A binder that settles on a protein's exposed helices has to handle charged, polar and greasy side chains lying side by side, and make up for the water it strips from them. That is the problem posed here by tubulin-specific chaperone A from Yarrowia, and the binder is a nanobody. All structures and binding effects below come from computational prediction, not from measurement.

The target sequence, which may be one domain of the protein: MPSQIKIKTSALGRLIKEEKLYKQETAEQAARVEKMKANGEDEYDIKKQIEVLKDTEQMVPVMRKKIDEMKASLEGILVSMRRILGGRLGGKVTPPLVLGMKLMKR

The starting nanobody: QVQLVESGGGMVQPGGSLRLSCAASGFDVDIYNMSWVRRAPGKGPEWVSTILAARGRINYADSVKGRFTISRDNAKNTLYLQMNSLKPEDTALYYCAARRAPGPLLHWGQGTQVTVSS

The predicted pose of the binder on its target:
């Protein structure tokens, strides 16, 4: 169970990093396309860059879905682990993902 | 830990077939553009084929079009290269590689040897 937490936490961190990079690349490519249009560049060259933009931007929702799935998987493990390790905390408790992020920082 | 491990290489006669596999661990194969690259004896690397992230558009080098087929199995987290009608000039060490497009090569494996000779 601890090794699964480590593996999934590392995978989640990678997914979050990749989502950020795909968002940045989407914004950069969109700006490139707009600059090409403003400069009156060749229509065929602009069309090719729009295809690159579409390929890149489609990854943002793909990465978000993968992040959400990994969070759900990690949440399930951490809820089970908290039940084993502690008694009741009385009332509301910290969400397990927040606890998992704190463990990841250590 | 990110790792790519190629397998399926071997010795085959001209006209024969081989299927290469590239098992990925530490990341999903559909988040990167996945490529096959080969290095023939005494030559630099030659791009063979790419399958793009997510929606999976596919491109081939002219030298292999119609003979090679790239694919991936997301459930097994594995990239494949089906090589048919093999020729002596296909002899090379074959690598799989991952790249975010646009961007530099992020990960590559150790390669699997393909030898096509009589």

Residues are numbered sequentially along each chain, not by an antibody scheme. Each step makes one or two swaps in the binding loops (CDRs) of the running best. At first this is the starting nanobody, which the model cannot place reliably on the target.

## Step 1: Tyrosine and serine in CDR2

What does L52Y/R57S do? Predicted affinity stays about level, and the start remains the running best. Neither version docks convincingly, so there are no contacts to interpret.

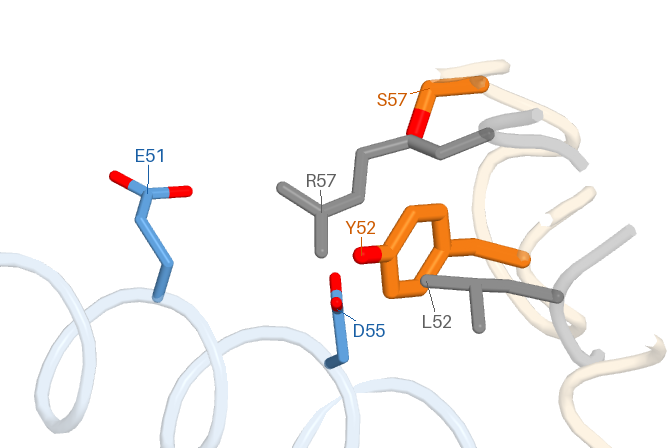
L52Y/R57S near Glu51 and Asp55, with old side chains in gray, new ones in orange and target residues in blue. Here and below, any dashes link polar atoms that lie close in one sampled model; only those that persist from model to model count as bonds in the text.

## Step 2: An isomer at position 52

Does L52I, which only moves a methyl branch, matter? The modelled interface improves, and this becomes the running best. The nanobody now has a defined pose, with its Ile52 resting against the target's Asp55. Branching nearer the backbone may help steady CDR2.

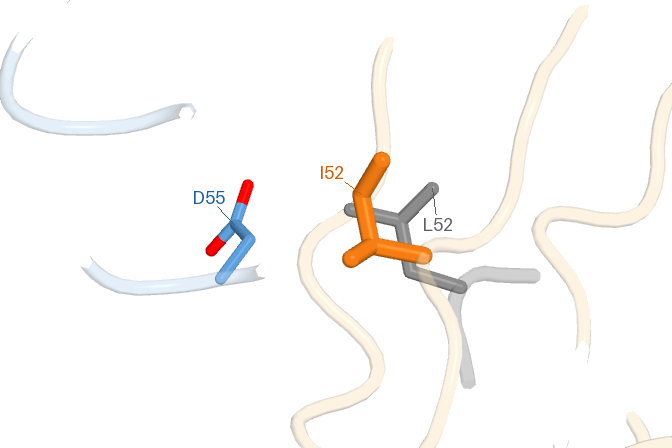
L52I beside the target's Asp55.

## Step 3: Arginine and glycine in CDR2

How does I52R/A54G fare? It is a poorer predicted binder and is dropped. The binder's Ile52 lay against target Asp55, and its Ala54 against target Met59 and Val62, but the variant has no dependable pose. Arginine may fit badly despite the nearby acid, though the two swaps cannot be separated.

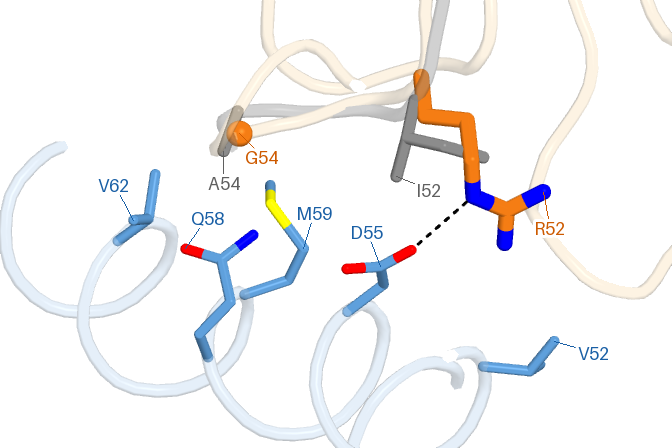
I52R/A54G with target Val52, Asp55, Gln58, Met59 and Val62.

## Step 4: Rings at positions 31 and 53

What follows from I31F/A53P? Predicted affinity falls steeply, and the running best stands. Binder Ile31 had packed against target Met63 and Lys66 and made a backbone hydrogen bond to target Tyr22, while binder Ala53 touched target Met59. The variant cannot be placed with confidence, perhaps because phenylalanine crowds the site or proline distorts the loop.

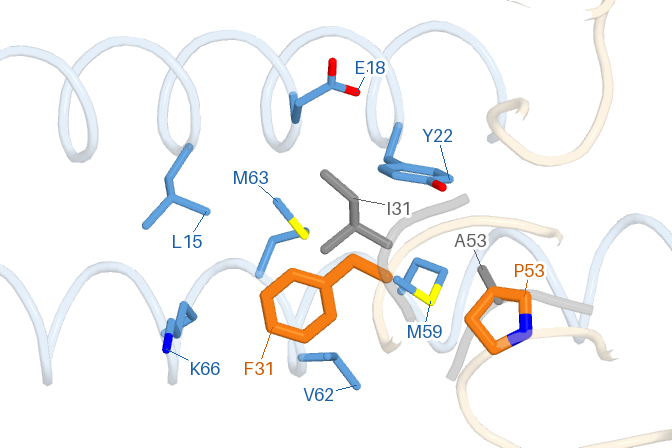
I31F/A53P among target residues including Tyr22, Met59, Met63 and Lys66.

## Step 5: Histidine at position 57

What happens with R57H? The swap is predicted to destabilize the complex and is not kept. The binder's Arg57 formed a salt bridge with target Asp55. His57, in a different pose, meets target Leu21 and hydrogen-bonds to target Gln24 and Glu25. A mostly neutral histidine probably cannot supply the charge pairing that favored the earlier orientation.

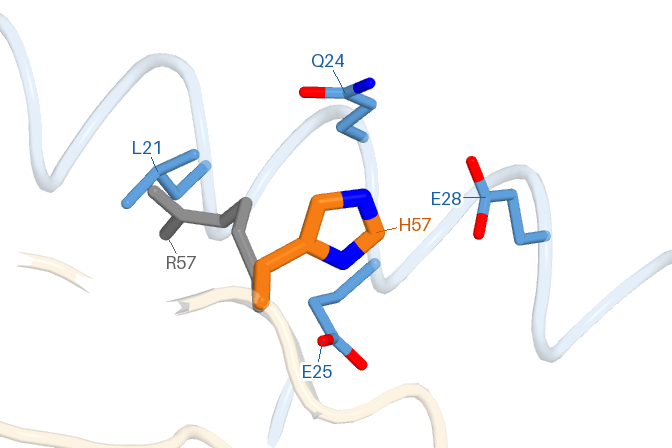
R57H near target Leu21, Gln24 and Glu25, with the old binder laid onto the new pose.

## Step 6: Glycine at position 55

What does removing a side chain through R55G do? The modelled interface deteriorates, so the swap is discarded. Binder Arg55 made salt bridges to the target's Glu51 and Asp55 and leaned on its Lys54 and Gln58. Glycine has no side chain to replace these contacts, which may be why no clear pose emerges.

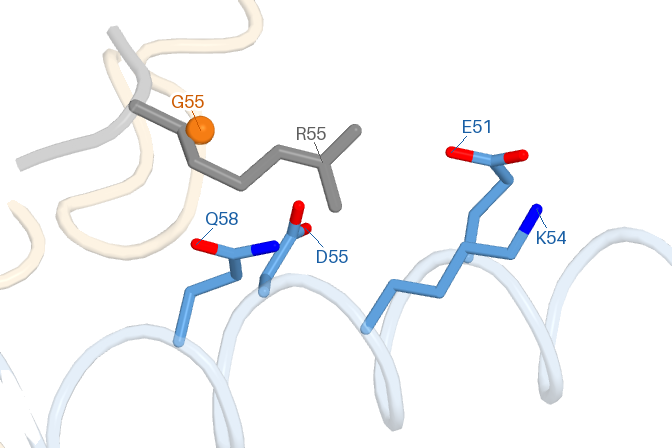
R55G laid onto the earlier pose, beside target Glu51, Lys54, Asp55 and Gln58.

## Step 7: Histidine at position 101

How does CDR3 respond to A101H? Predicted affinity is essentially unchanged, and alanine stays. Binder Ala101 only grazes the target's Tyr22, Glu25 and Thr56, whereas His101 sits against its Val52 and Thr56. The added contact brings no evident benefit.

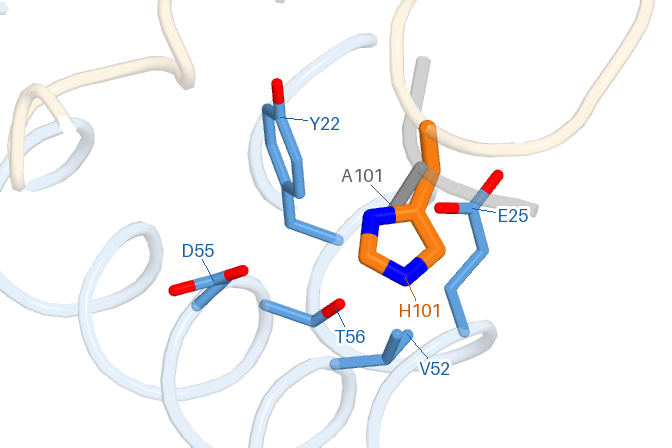
A101H with target Tyr22, Glu25, Val52, Asp55 and Thr56.

## Step 8: Aromatics at positions 55 and 102

Where does R55H/P102Y lead? The pair is predicted to stabilize the complex and joins the running best. Binder His55 gives up arginine's salt bridges but packs and hydrogen-bonds with target Gln58. Binder Tyr102 lies against target Glu25 and Gln29, where proline only brushed Glu25. The binder's Ala54 also trades target Val62 for Asp55. Fuller CDR3 packing may offset the lost charge pairs, but neither swap can be credited alone.

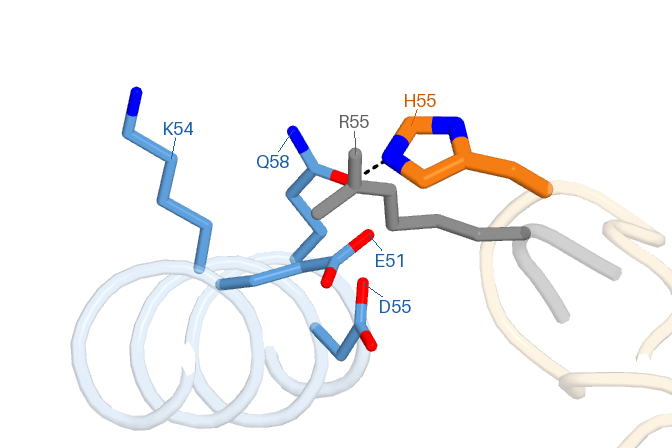
R55H with target Glu51, Lys54, Asp55 and Gln58.

## Step 9: Smaller residues at 54 and 102

What comes of A54G/Y102V? Predicted affinity rises, and both swaps are carried forward. Binder Gly54 merely skims target Gln58 and Met59, where alanine pressed on Asp55 and Met59, and binder Val102 keeps target Glu25 but loses Gln29. Their neighbors gain, however: binder Ala53 makes a backbone hydrogen bond to target Gln58, and binder Ala101 reaches target Asp55. Smaller residues may let the loops seat more closely.

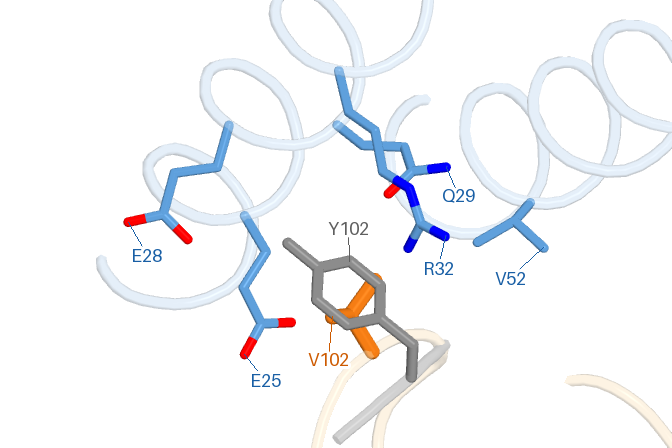
Y102V with target Glu25, Glu28, Gln29, Arg32 and Val52.

## Step 10: Glutamine at position 102

Does V102Q change things? The variant is about as good a predicted binder, so valine stays. Valine touches only the target's Glu25, while glutamine also reaches its Gln29 and Val52 and hydrogen-bonds to its Thr56 and the Glu25 backbone. The cost of desolvating and ordering a flexible amide may cancel those gains.

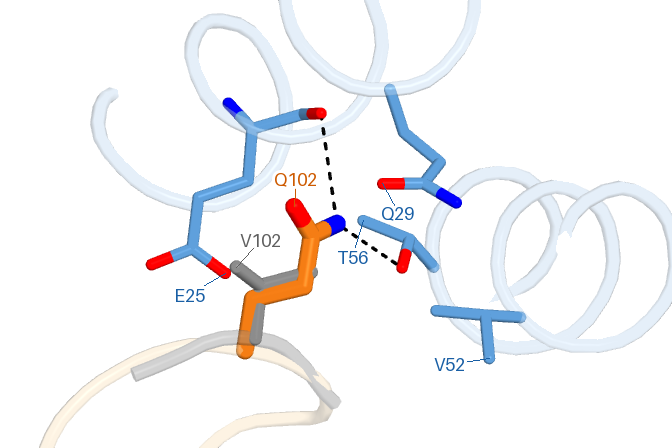
V102Q with target Glu25, Gln29, Val52 and Thr56.

## Step 11: Leucine at position 55

What about H55L? Predicted affinity holds steady, and histidine is retained. In the running best, binder His55 now hydrogen-bonds to target Asp55 and rests on target Gln58. Leucine keeps only the Gln58 contact, suggesting that packing matters more here than the hydrogen bond.

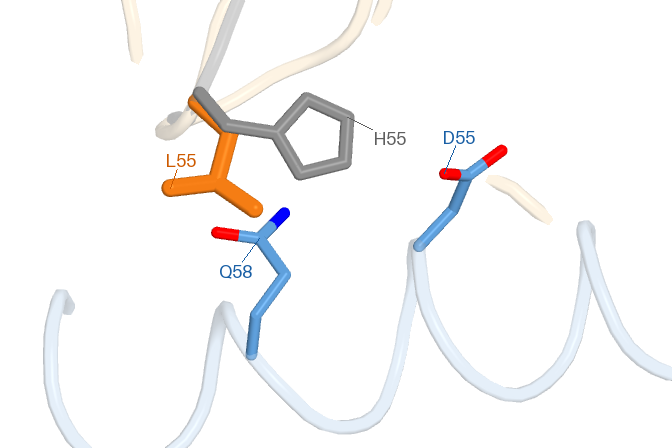
H55L beside target Asp55 and Gln58.

## Step 12: Tryptophan and serine in CDR1

How does D28W/I31S compare? It is a much poorer predicted binder and is set aside. Binder Trp28 touches target Leu15, Lys66 and Met70 but forfeits aspartate's salt bridge to Lys66. Binder Ser31 keeps the backbone bond to target Tyr22 without isoleucine's packing on Met63 and Lys66, and binder Ala101 leaves target Asp55 and Thr56. The new aromatic surface apparently cannot repay these losses.

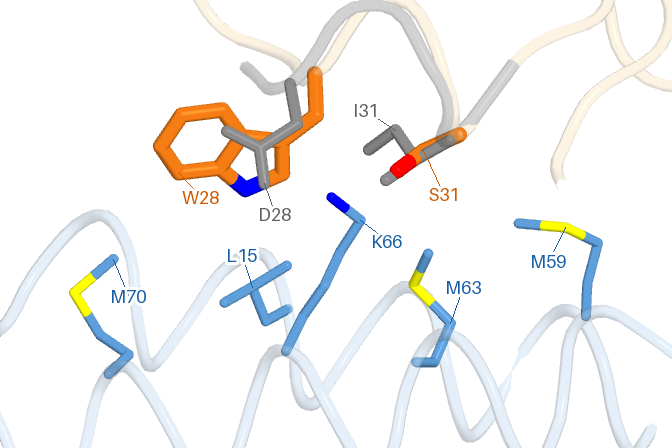
D28W/I31S with target Leu15, Met59, Met63, Lys66 and Met70.

## Step 13: Lysine at 52, tyrosine at 102

What is the effect of I52K/V102Y? The modelled interface deteriorates sharply, and neither swap is kept. Binder Lys52 turns packing on target Asp55 into a salt bridge, but binder His55 and Ala101 lose their hold on that residue. Binder Tyr102 still touches target Glu25, adding a hydrogen bond to its backbone and contact with target Val52. Tyrosine was accommodated in step 8, so lysine is the likelier cause, though this is not isolated.

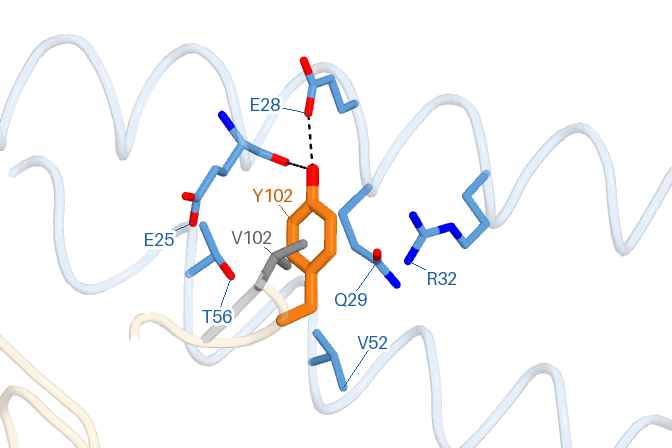
V102Y among target residues including Glu25, Gln29, Val52 and Thr56.

## Step 14: An isomer and a charge reversal

What does I31L/R100E bring? Predicted affinity falls a long way, leaving the running best in place. Binder Arg100 paired with the target's Glu18 and Glu25 and lay along its Leu21 and Tyr22. Glutamate, plausibly repelled by those acids, finds no lasting contact. Binder Leu31 keeps target Lys66 but loses Met63 and Tyr22. The pose shifts, parting binder Gly26 from target Arg14 and binder Tyr32 from target Glu18.

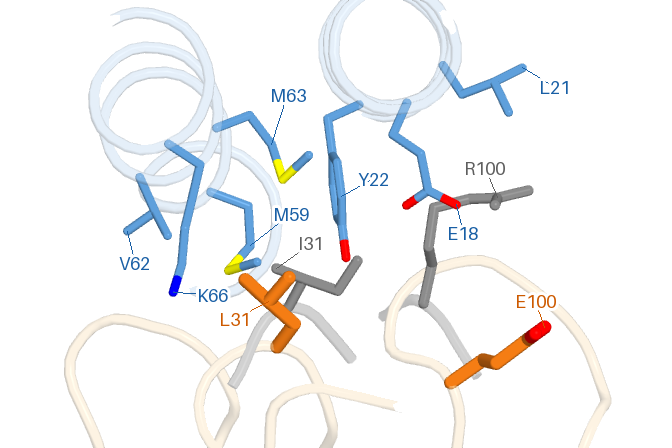
I31L/R100E among target residues including Glu18, Leu21, Tyr22, Met63 and Lys66.

## Step 15: Greasier residues at 32 and 101

How does Y32F/A101L turn out? It is predicted to destabilize the complex greatly and is dropped. Lacking tyrosine's hydroxyl, binder Phe32 loses the hydrogen bond to target Glu18 and hardly reaches it. Binder Leu101 keeps target Asp55 and Thr56 and adds Tyr22, which binder Arg100 no longer touches. The missing bond, competition for Tyr22, or both could be responsible.

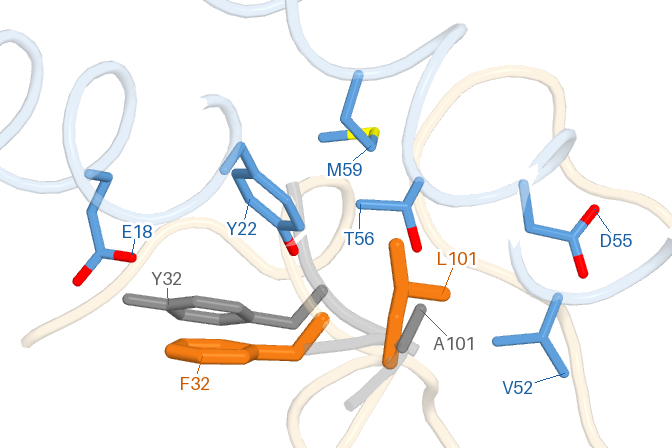
Y32F/A101L among target residues including Glu18, Tyr22, Asp55 and Thr56.

## Step 16: Two asparagines

And Y32N/R100N? This is a far poorer predicted binder, so the running best stays. Binder Asn32 loses tyrosine's grip on target Glu18, and binder Asn100 offers a hydrogen bond to that acid in place of arginine's salt bridges and packing. Some packing appears elsewhere, but backbone bonds to target Arg14 and Tyr22 go, as does binder Arg57's bridge to target Glu51. Short, neutral amides seem ill suited to this acidic patch.

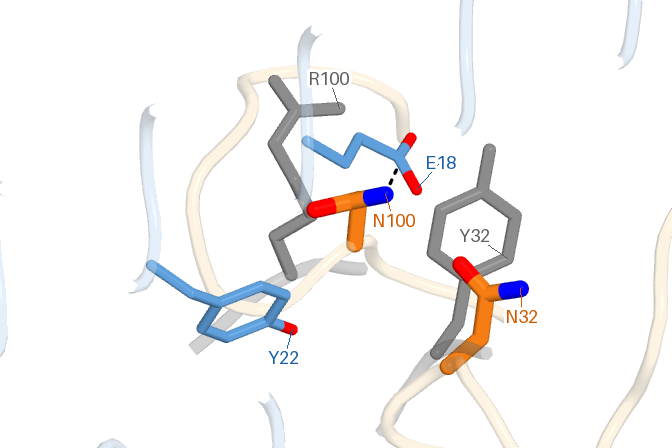
Y32N/R100N near target Glu18 and Tyr22, with the old binder laid onto the new pose.

## Step 17: Isoleucine and proline in CDR2

What results from A53I/G54P? Predicted affinity falls, and the pair is not adopted. Binder Ile53 keeps target Met59 and adds Tyr22, but loses the backbone bond to Gln58. Binder Pro54 presses on target Asp55, Gln58 and Met59, where glycine made little contact. Binder His55 moves its hydrogen bond from target Asp55 to Gln58, and binder Ile52 and Ala101 also leave Asp55. A bulkier, stiffer loop may seat less well.

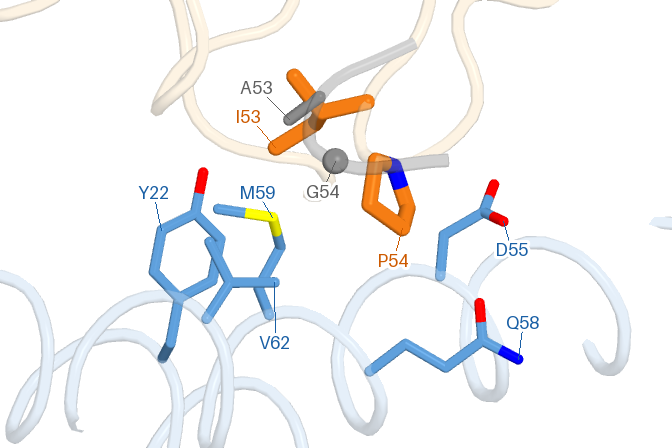
A53I/G54P with target Tyr22, Asp55, Gln58, Met59 and Val62.

## The overall best

The design from step 9 ranks highest, differing from the start by L52I/A54G/R55H/P102V. It is a far better predicted binder than the start, and its interface is modelled with moderate confidence.

Its sequence: QVQLVESGGGMVQPGGSLRLSCAASGFDVDIYNMSWVRRAPGKGPEWVSTIIAGHGRINYADSVKGRFTISRDNAKNTLYLQMNSLKPEDTALYYCAARRAVGPLLHWGQGTQVTVSS

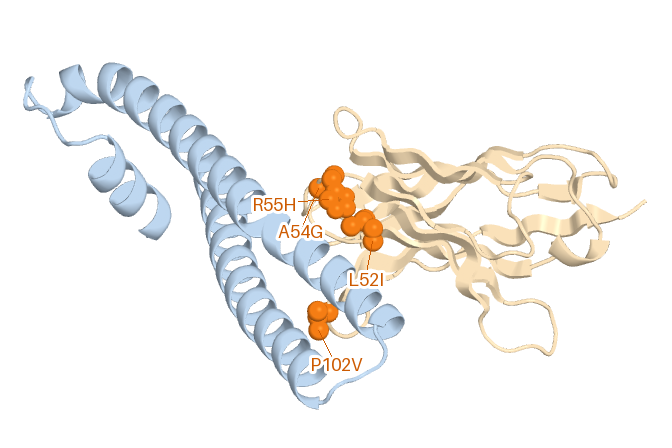
The whole final complex, with the target in pale blue, the binder in pale orange and side chains that differ from the start as orange spheres.

## What this target wants

The predictions favor matching the target's charges at particular spots. Binder Arg100 pairs with target Glu18 and Glu25, binder Arg57 with target Glu51 and Asp55, and binder Asp28 and Asp30 with target Lys66. They also favor a tyrosine at binder position 32 to hydrogen-bond to target Glu18, and an isoleucine at 31 to cover target Met63 and Lys66. Much of this rests on paired swaps, and Asp30 is never varied.

Elsewhere on the binder, the models prefer isoleucine at 52, small residues at 53 and 54, and a side chain at 55, such as histidine or leucine, that can rest on target Gln58. Position 101 accepts alanine or histidine, and 102 valine or glutamine.

The predictions argue against a positive charge at 52, glycine at 55, proline at 53 or 54, and giving up the arginines at 57 and 100. Extra contacts alone do not reliably raise predicted affinity, especially when neighboring residues lose theirs.